Biochemist: The target is an SCO family protein from a Gemmatimonadota bacterium, possibly just one domain of it.

Target sequence: MHDGPAAAHAHPAAPAPAAERARPSDYSLYNLESEWCDQHGQPRQLGSLAGRVQVVAMVYTHRAYAFPRILMDLKRIEGELAAEHADDVGFVLVSIDPERDTPERLRHFAEATHRDPARWTLLSGTDADLLELAALLGVKYRGESATDFSHSNAPTILTPQGEIAQRQLGLGVDPQQTLAVIRRLLK

Starting minibinder: NELFDIFVEMFYSIAEEGNPNFREELKDLFDYFKFMMEEDDDEDEKERLREMLKRLEAEAKEIEKKRQ

This is the structural model for those sequences.
Amino acid sequence: MHDGPAAAHAHPAAPAPAAERARPSDYSLYNLESEWCDQHGQPRQLGSLAGRVQVVAMVYTHRAYAFPRILMDLKRIEGELAAEHADDVGFVLVSIDPERDTPERLRHFAEATHRDPARWTLLSGTDADLLELAALLGVKYRGESATDFSHSNAPTILTPQGEIAQRQLGLGVDPQQTLAVIRRLLK
Amino acid sequence: NELFDIFVEMFYSIAEEGNPNFREELKDLFDYFKFMMEEDDDEDEKERLREMLKRLEAEAKEIEKKRQ
């Protein structure tokens, strides 16, 4: 005995269309409809990042906060992938200070630090959207000191479908565990 | 201050780990530090940053000679 008559009208024969089975899960960050602005001034939704593994970090480029360790961790991951998978992984930096990190400033930062736009996307957004993303990533948005904030903002690995596969724990450490996850996701 | 301490710590971490990516990581560290220096409005702080950058660049060149 199954449920009583359903208002769902289950008479259609076929299973759900393939597009529905390919849709992001309820846990995907790509379900967010928040609109961001990239370093080229283009509006972006996070879902536009689908199709590649993405390594995501929330950062602040102003000198008052210490993000060089996060930035170095991401460059180490990029460098280790360069020979095998250079174009299979994207890197996403989300600015936590949109007032100072305008799209133009983010572009100058990417250029000055050699972050190739083919692999690097730098985003700014509203405070409300940043707070939502930080909560979903488990990142402390406004720490009490530069050192404290830096330790709480470990990078996050997203699957091509936008689900969290791993957060890197610790800064300035051997990236081999993170790389193992990335390589598994690319197979 | 805290930023200076972090940059010095990262420099020696890169230099002391037998790091095969030593050159690229130091370039990234120095390029980030130069970016931060250009954004600083405090002229006394910029002079201190410039002096620290010169010392670390000289030390990096010595380390590169030893690895050749």

How does the binder sit?

Structural biologist: All structures and binding effects here are computed, not measured. The binder's first helix lies against the target's Pro68, Arg69 and Met72. Its second sets Tyr32 and Phe35 against Phe109, while acidic side chains pair with several target arginines. Every residue we mention below 50 is the binder's, and the rest are the target's. This design is our initial template, the best so far that each step builds on.

Biochemist: The first step combines glutamate 17 to aspartate, asparagine 19 to tryptophan, asparagine 21 to tyrosine and glutamate 45 to aspartate. Glu17 has no lasting contact, the asparagines graze Arg76 and Glu80 respectively, and Glu45 pairs with Arg63. Does this favour or disfavour binding?

Structural biologist: Neither, by prediction. Asp17 pairs with Arg76 and Tyr21 hydrogen-bonds to Glu80, but Trp19 finds no partner, and the Glu45 salt bridge and Asp31's bond to His114 disappear. Gains and losses may cancel.

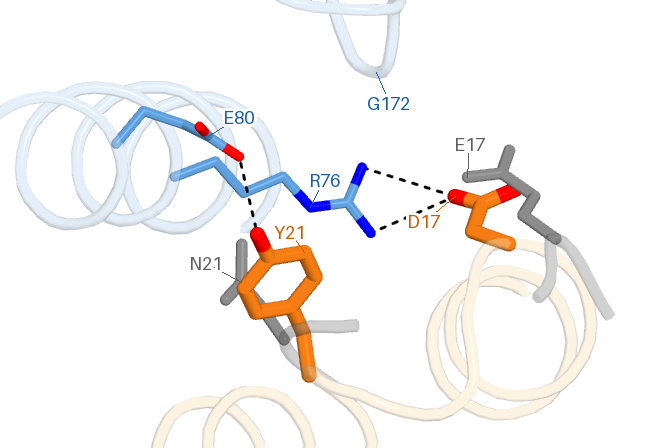
Asparagine 21 to tyrosine and glutamate 17 to aspartate near Arg76 and Glu80, with old side chains gray, new ones orange and target residues blue. Here and below, any dashes link polar atoms that lie close in one sampled model; only those that persist from model to model count as bonds in the text.

Biochemist: Weaker or stronger with asparagine 19 to methionine, in the loop that grazes Arg76?

Structural biologist: Neither, in the model. Like tryptophan, methionine makes no lasting contact, so this position seems peripheral.

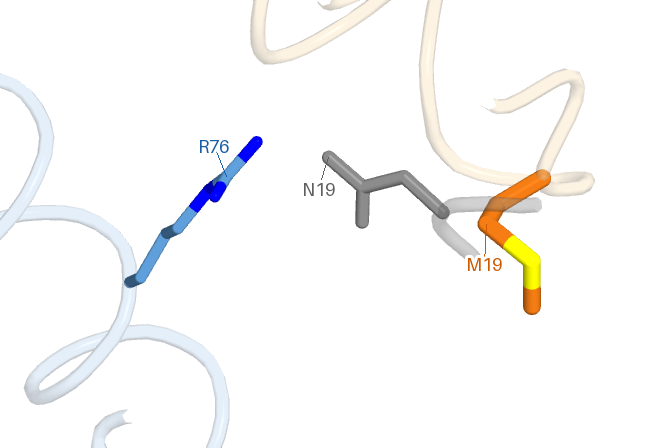
Asparagine 19 to methionine, with the target's Arg76.

Biochemist: Phe7, in the first helix, has no regular target contact. Is phenylalanine 7 to arginine neutral?

Structural biologist: No, it's predicted to be detrimental. Arg7 reaches Ala64, which doesn't explain the loss. Perhaps the phenylalanine supports the binder's fold, or positive charge suits this arginine-rich surface poorly.

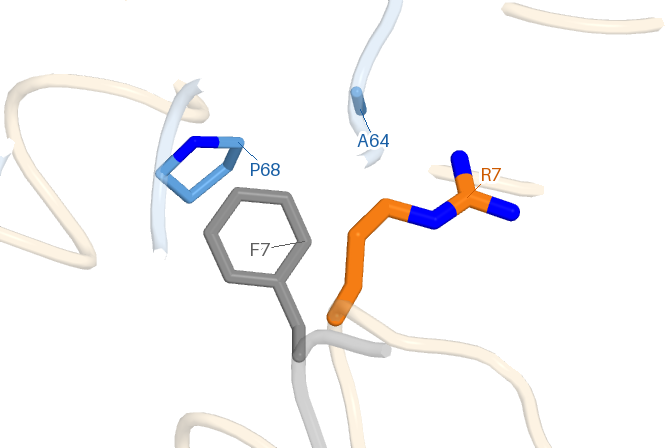
Phenylalanine 7 to arginine, with the target's Ala64 and Pro68.

Biochemist: Take phenylalanine 7 to lysine, glutamate 9 to serine, lysine 27 to alanine and tyrosine 32 to phenylalanine. Glu9 pairs with Arg69, Lys27 bonds to His114, and Tyr32 rests on Pro68, Leu71 and Phe109. Would this variant beat the template?

Structural biologist: Probably not; it's expected to fall short. Its placement is uncertain, and no single mutation can be blamed, though position 7 again turns positive.

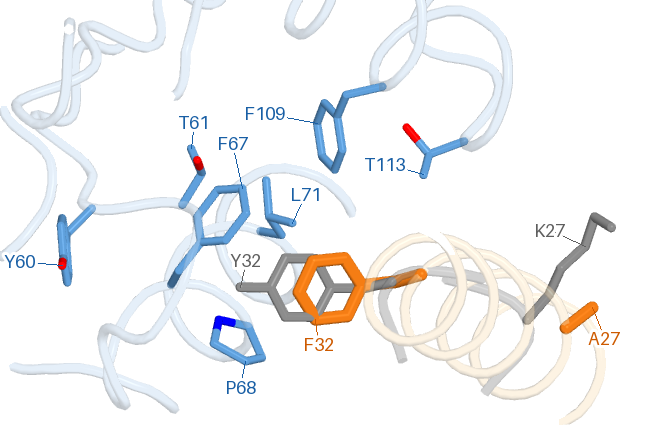
Tyrosine 32 to phenylalanine and lysine 27 to alanine, with the target's Pro68, Leu71 and Phe109.

Biochemist: I only have budget for improvements. Does glutamate 17 to aspartate alone qualify, at that unengaged loop position?

Structural biologist: It doesn't; predicted binding is flat. The salt bridge to Arg76 from the first step doesn't recur.

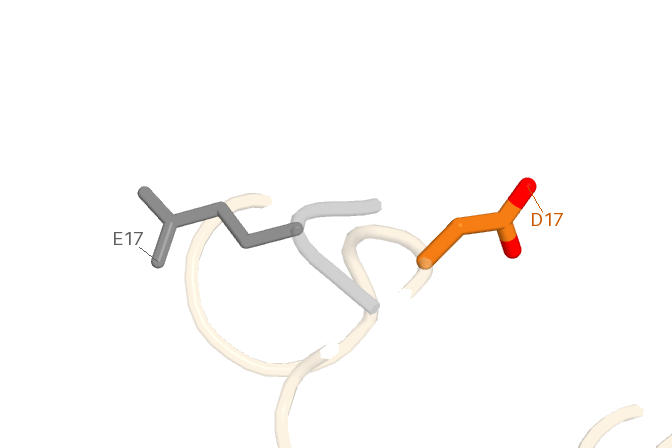
Glutamate 17 to aspartate, with the old binder laid onto the new pose and no target residue close enough to draw.

Biochemist: Comment on phenylalanine 35 to leucine, methionine 36 to asparagine, glutamate 39 to tryptophan and aspartate 40 to tyrosine. Phe35 lies on His108, Phe109 and Ala112, Met36 touches Arg63, and the acids pair with Arg105 and Arg63 respectively.

Structural biologist: Together they strongly disfavour predicted binding, and no reliable arrangement emerges. Removing an aromatic ring and two salt bridges at once is plausibly too much.

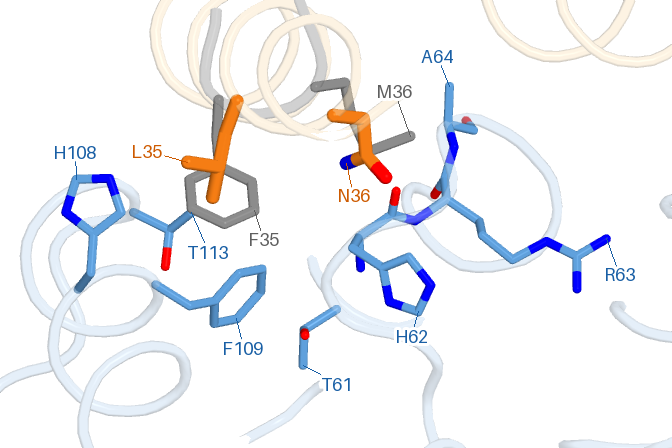
Phenylalanine 35 to leucine and methionine 36 to asparagine, with the target's Arg63, His108 and Phe109.

Biochemist: Met10 nestles against Pro68, Arg69 and Met72. Weaker or stronger with methionine 10 to aspartate?

Structural biologist: Weaker, by prediction. Asp10 pairs with Arg69 but gives up the packing on Pro68 and Met72. A salt bridge apparently cannot replace that nonpolar cover.

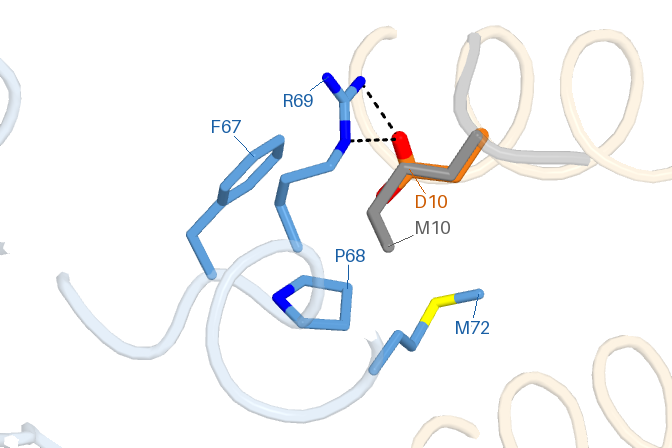
Methionine 10 to aspartate, with the target's Pro68, Arg69 and Met72.

Biochemist: Is glutamate 9 to aspartate neutral, given Glu9's salt bridge to Arg69?

Structural biologist: Yes, neutral in the model. The shorter acid keeps the bridge, so its length seems unimportant.

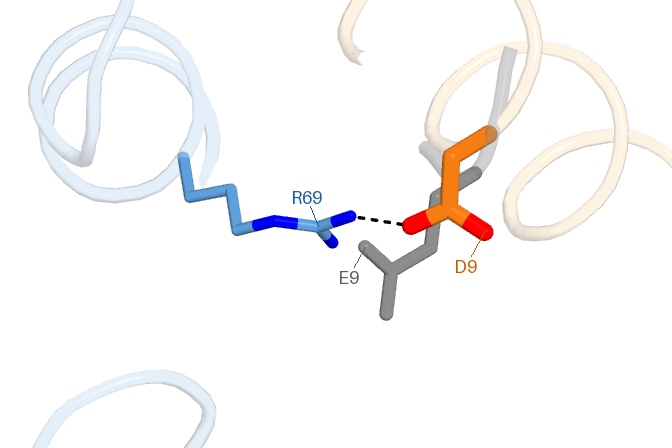
Glutamate 9 to aspartate, with the target's Arg69.

Biochemist: Back at Met10, over Pro68, Arg69 and Met72, would methionine 10 to tryptophan beat the template?

Structural biologist: Probably not; it's predicted to bind less well. Trp10 keeps Pro68 and Met72 but loses Arg69. The rigid rings may be too bulky here.

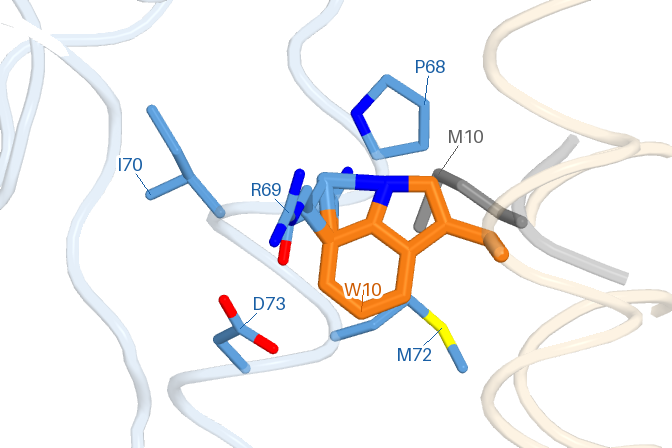
Methionine 10 to tryptophan, with the target's Pro68, Arg69 and Met72.

Biochemist: Next come isoleucine 14 to valine, glutamate 25 to aspartate, phenylalanine 35 to tyrosine and methionine 36 to serine. The originals meet Met72, Arg76, the Phe109 patch and Arg63, respectively. Does this set earn my budget?

Structural biologist: It doesn't; computed binding goes down. Tyr35 keeps the ring's contacts and Asp25 the salt bridge, but Val14 and Ser36 only skim their partners. Thinner packing may be responsible, though no mutation is isolated.

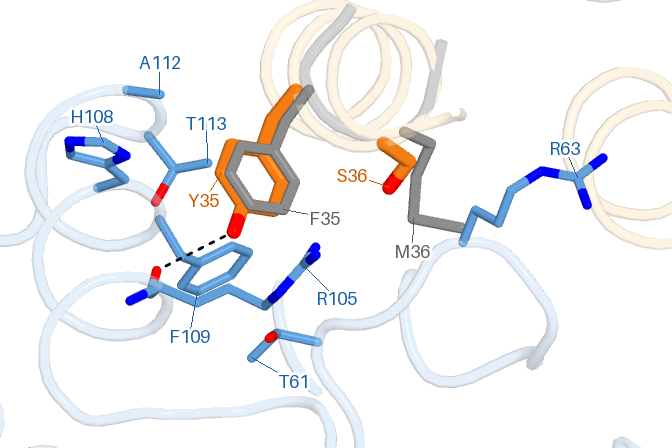
Phenylalanine 35 to tyrosine and methionine 36 to serine, with the target's Arg63, His108, Phe109 and Ala112.

Biochemist: Does phenylalanine 35 to alanine, taking the ring off His108, Phe109 and Ala112, favour or disfavour binding?

Structural biologist: It heavily disfavours predicted binding, and the binder has no dependable placement. The ring looks like an anchor.

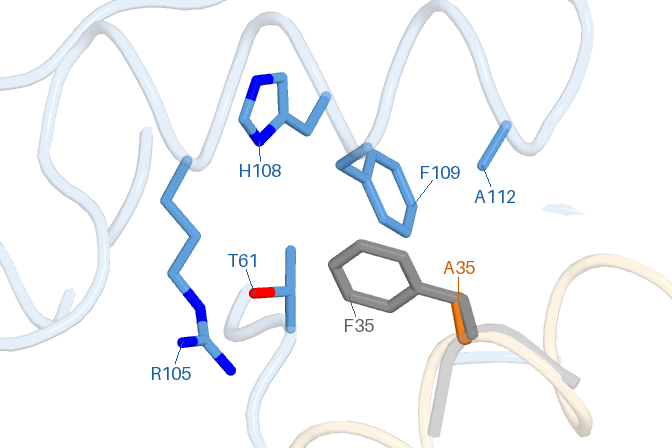
Phenylalanine 35 to alanine, laid onto the earlier design's pose, with the target's His108, Phe109 and Ala112.

Biochemist: On that same patch, weaker or stronger with phenylalanine 35 to isoleucine?

Structural biologist: Weaker in the model, though less drastically, and again the placement is doubtful. Being hydrophobic seems insufficient; a flat ring probably fits better.

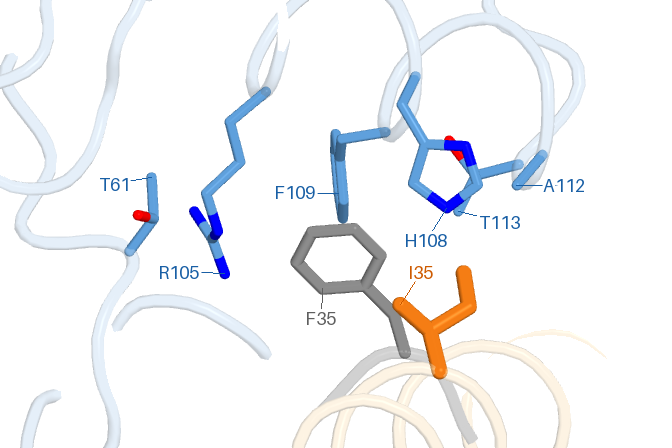
Phenylalanine 35 to isoleucine, with the target's His108, Phe109 and Ala112.

Biochemist: Asp31, in the second helix, hydrogen-bonds to His114. Is aspartate 31 to glutamate neutral?

Structural biologist: No, it's computed to be detrimental. Glu31 only brushes His114, and Lys27 loses its bond there too. The extra length may spoil the local fit.

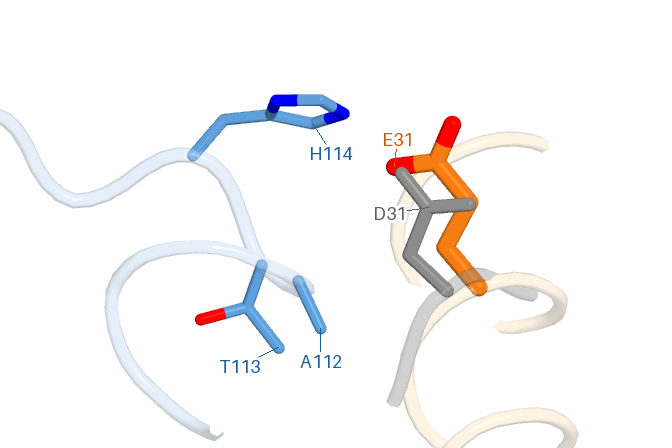
Aspartate 31 to glutamate, with the target's Thr113 and His114.

Biochemist: Asp28, a helical turn earlier, just grazes Met72 and Lys75. Would aspartate 28 to serine beat the template?

Structural biologist: Probably not; it's expected to fall short. Ser28 settles against Met72, while Met36 leaves Arg63. These contacts offer no clear explanation.

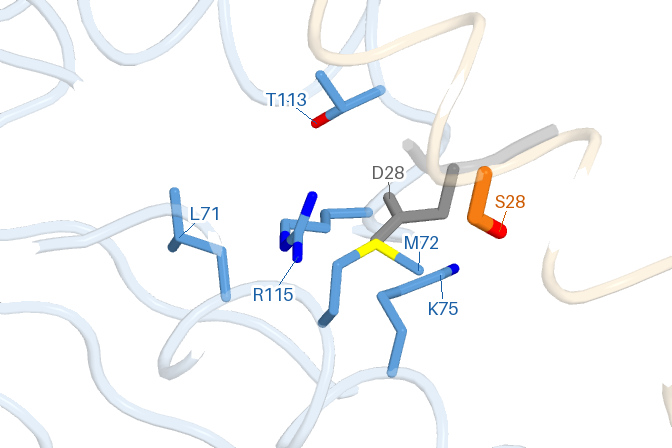
Aspartate 28 to serine, with the target's Leu71, Met72 and Lys75.

Biochemist: Does aspartate 31 to phenylalanine, again at the His114 hydrogen bond, qualify as an improvement?

Structural biologist: It doesn't; predicted binding drops. The ring merely skims Ala112, and both bonds to His114 vanish. Since glutamate also suffers, a short side chain may fit best.

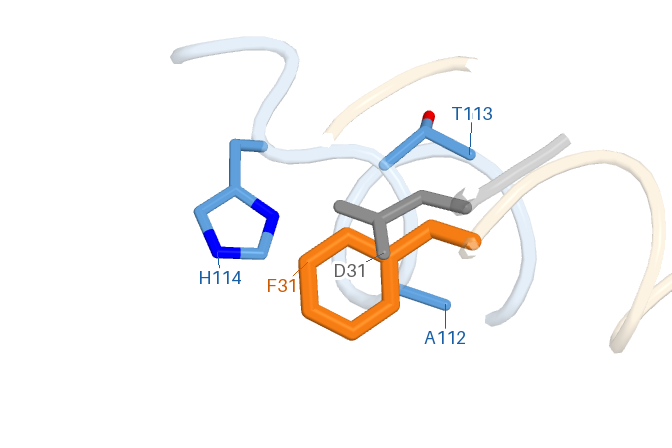
Aspartate 31 to phenylalanine, with the target's Ala112 and His114.

Biochemist: Comment on aspartate 28 to phenylalanine, at that light contact with Met72 and Lys75.

Structural biologist: It favours predicted binding and becomes the template. Phe28 lies across Leu71, Met72, Lys75 and Thr113. Serine also removes the charge without helping, so the gain probably comes from covering this largely nonpolar surface.

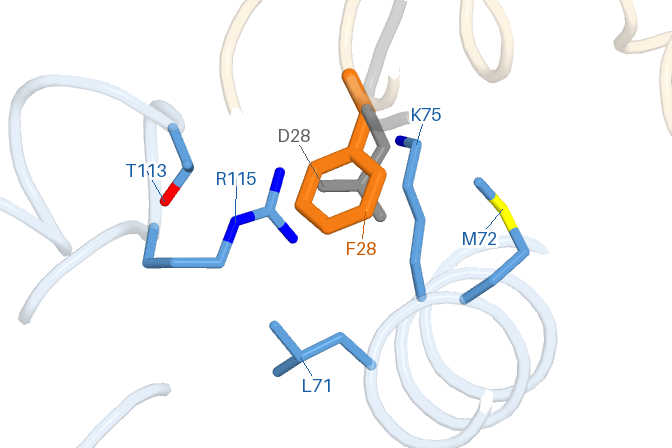
Aspartate 28 to phenylalanine, with the target's Leu71, Met72, Lys75 and Thr113.

Biochemist: Now methionine 10 to valine, leucine 29 to isoleucine, tyrosine 32 to alanine and methionine 36 to leucine. Met10 covers Pro68, Arg69 and Met72, and Leu29 has no consistent contact. Tyr32 meets Phe67, Pro68, Leu71 and Phe109, while Met36 grazes Thr61, His62 and Arg105. Weaker or stronger?

Structural biologist: Stronger, by prediction, and all four enter the template. Val10 keeps methionine's partners, Ile29 reaches Leu71 and Met72, Ala32 retains only Phe109, and Leu36 meets Phe67. Shrinking residue 32 may let its neighbours take over that surface, but the credit belongs to the group.

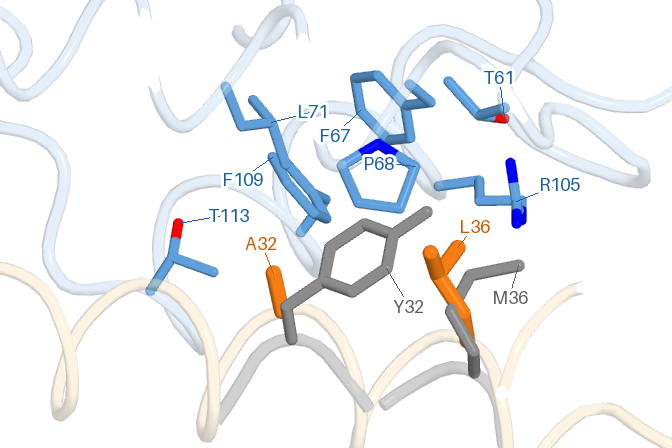
Tyrosine 32 to alanine and methionine 36 to leucine, with the target's Phe67, Pro68, Leu71 and Phe109.

Biochemist: Ile6 now rests on Tyr65, Pro68 and Arg69. Is isoleucine 6 to proline neutral?

Structural biologist: No, it's predicted to be beneficial, and it is kept. Pro6 fits against Ala64, Tyr65 and Pro68, while Glu39 gains a salt bridge to Arg100 and Glu45 one to Arg63. Proline is well tolerated at the start of a helix, and its compact ring may seat this end more snugly.

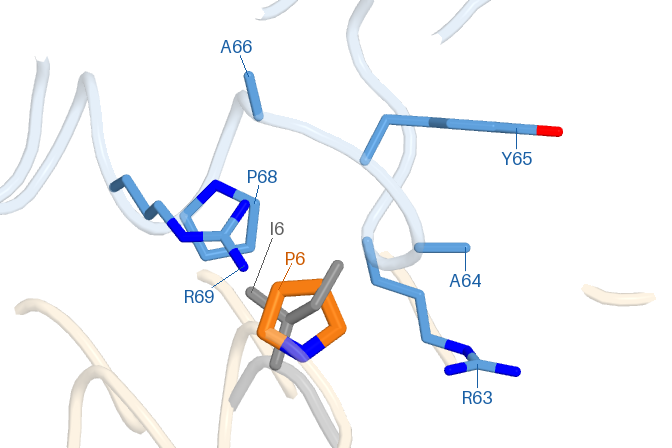
Isoleucine 6 to proline, with the target's Ala64, Tyr65 and Pro68.

Biochemist: Which design is best overall?

Structural biologist: That last one, carrying Pro6, Val10, Phe28, Ile29, Ala32 and Leu36. Its predicted binding is far better than the starting design's, and its interface is modelled with confidence.

Final sequence: NELFDPFVEVFYSIAEEGNPNFREELKFIFDAFKFLMEEDDDEDEKERLREMLKRLEAEAKEIEKKRQ

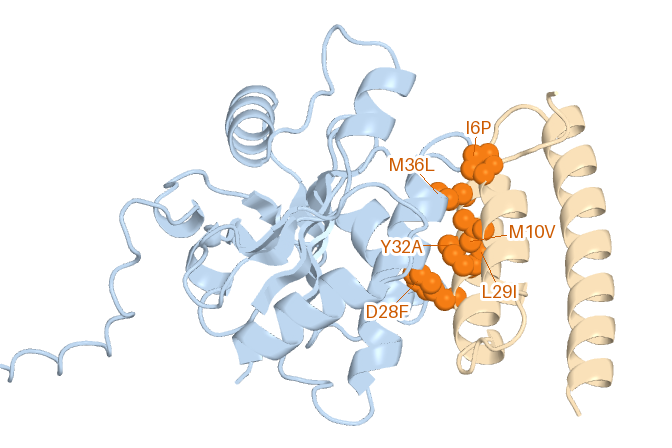
The final complex, with the target pale blue, the binder pale orange and side chains that differ from the start as orange spheres.

Biochemist: So what does this target want?

Structural biologist: The predictions favour a nonpolar centre with two phenylalanines: Phe35 on His108, Phe109 and Ala112, and Phe28 on Leu71, Lys75 and Thr113. They favour proline at 6 and modest hydrophobic side chains at 10, 14, 29 and 36, covering Phe67, Pro68 and Met72, with alanine at 32 supported only as part of a group. Around the edge, acids at 9, 25, 39 and 45 meet the target's arginines.

They argue against losing the ring at 35, charge or great bulk at 10, serine at 28, larger residues at 31 and positive charge at 7. The loop changes at 17 and 19 bring no predicted gain.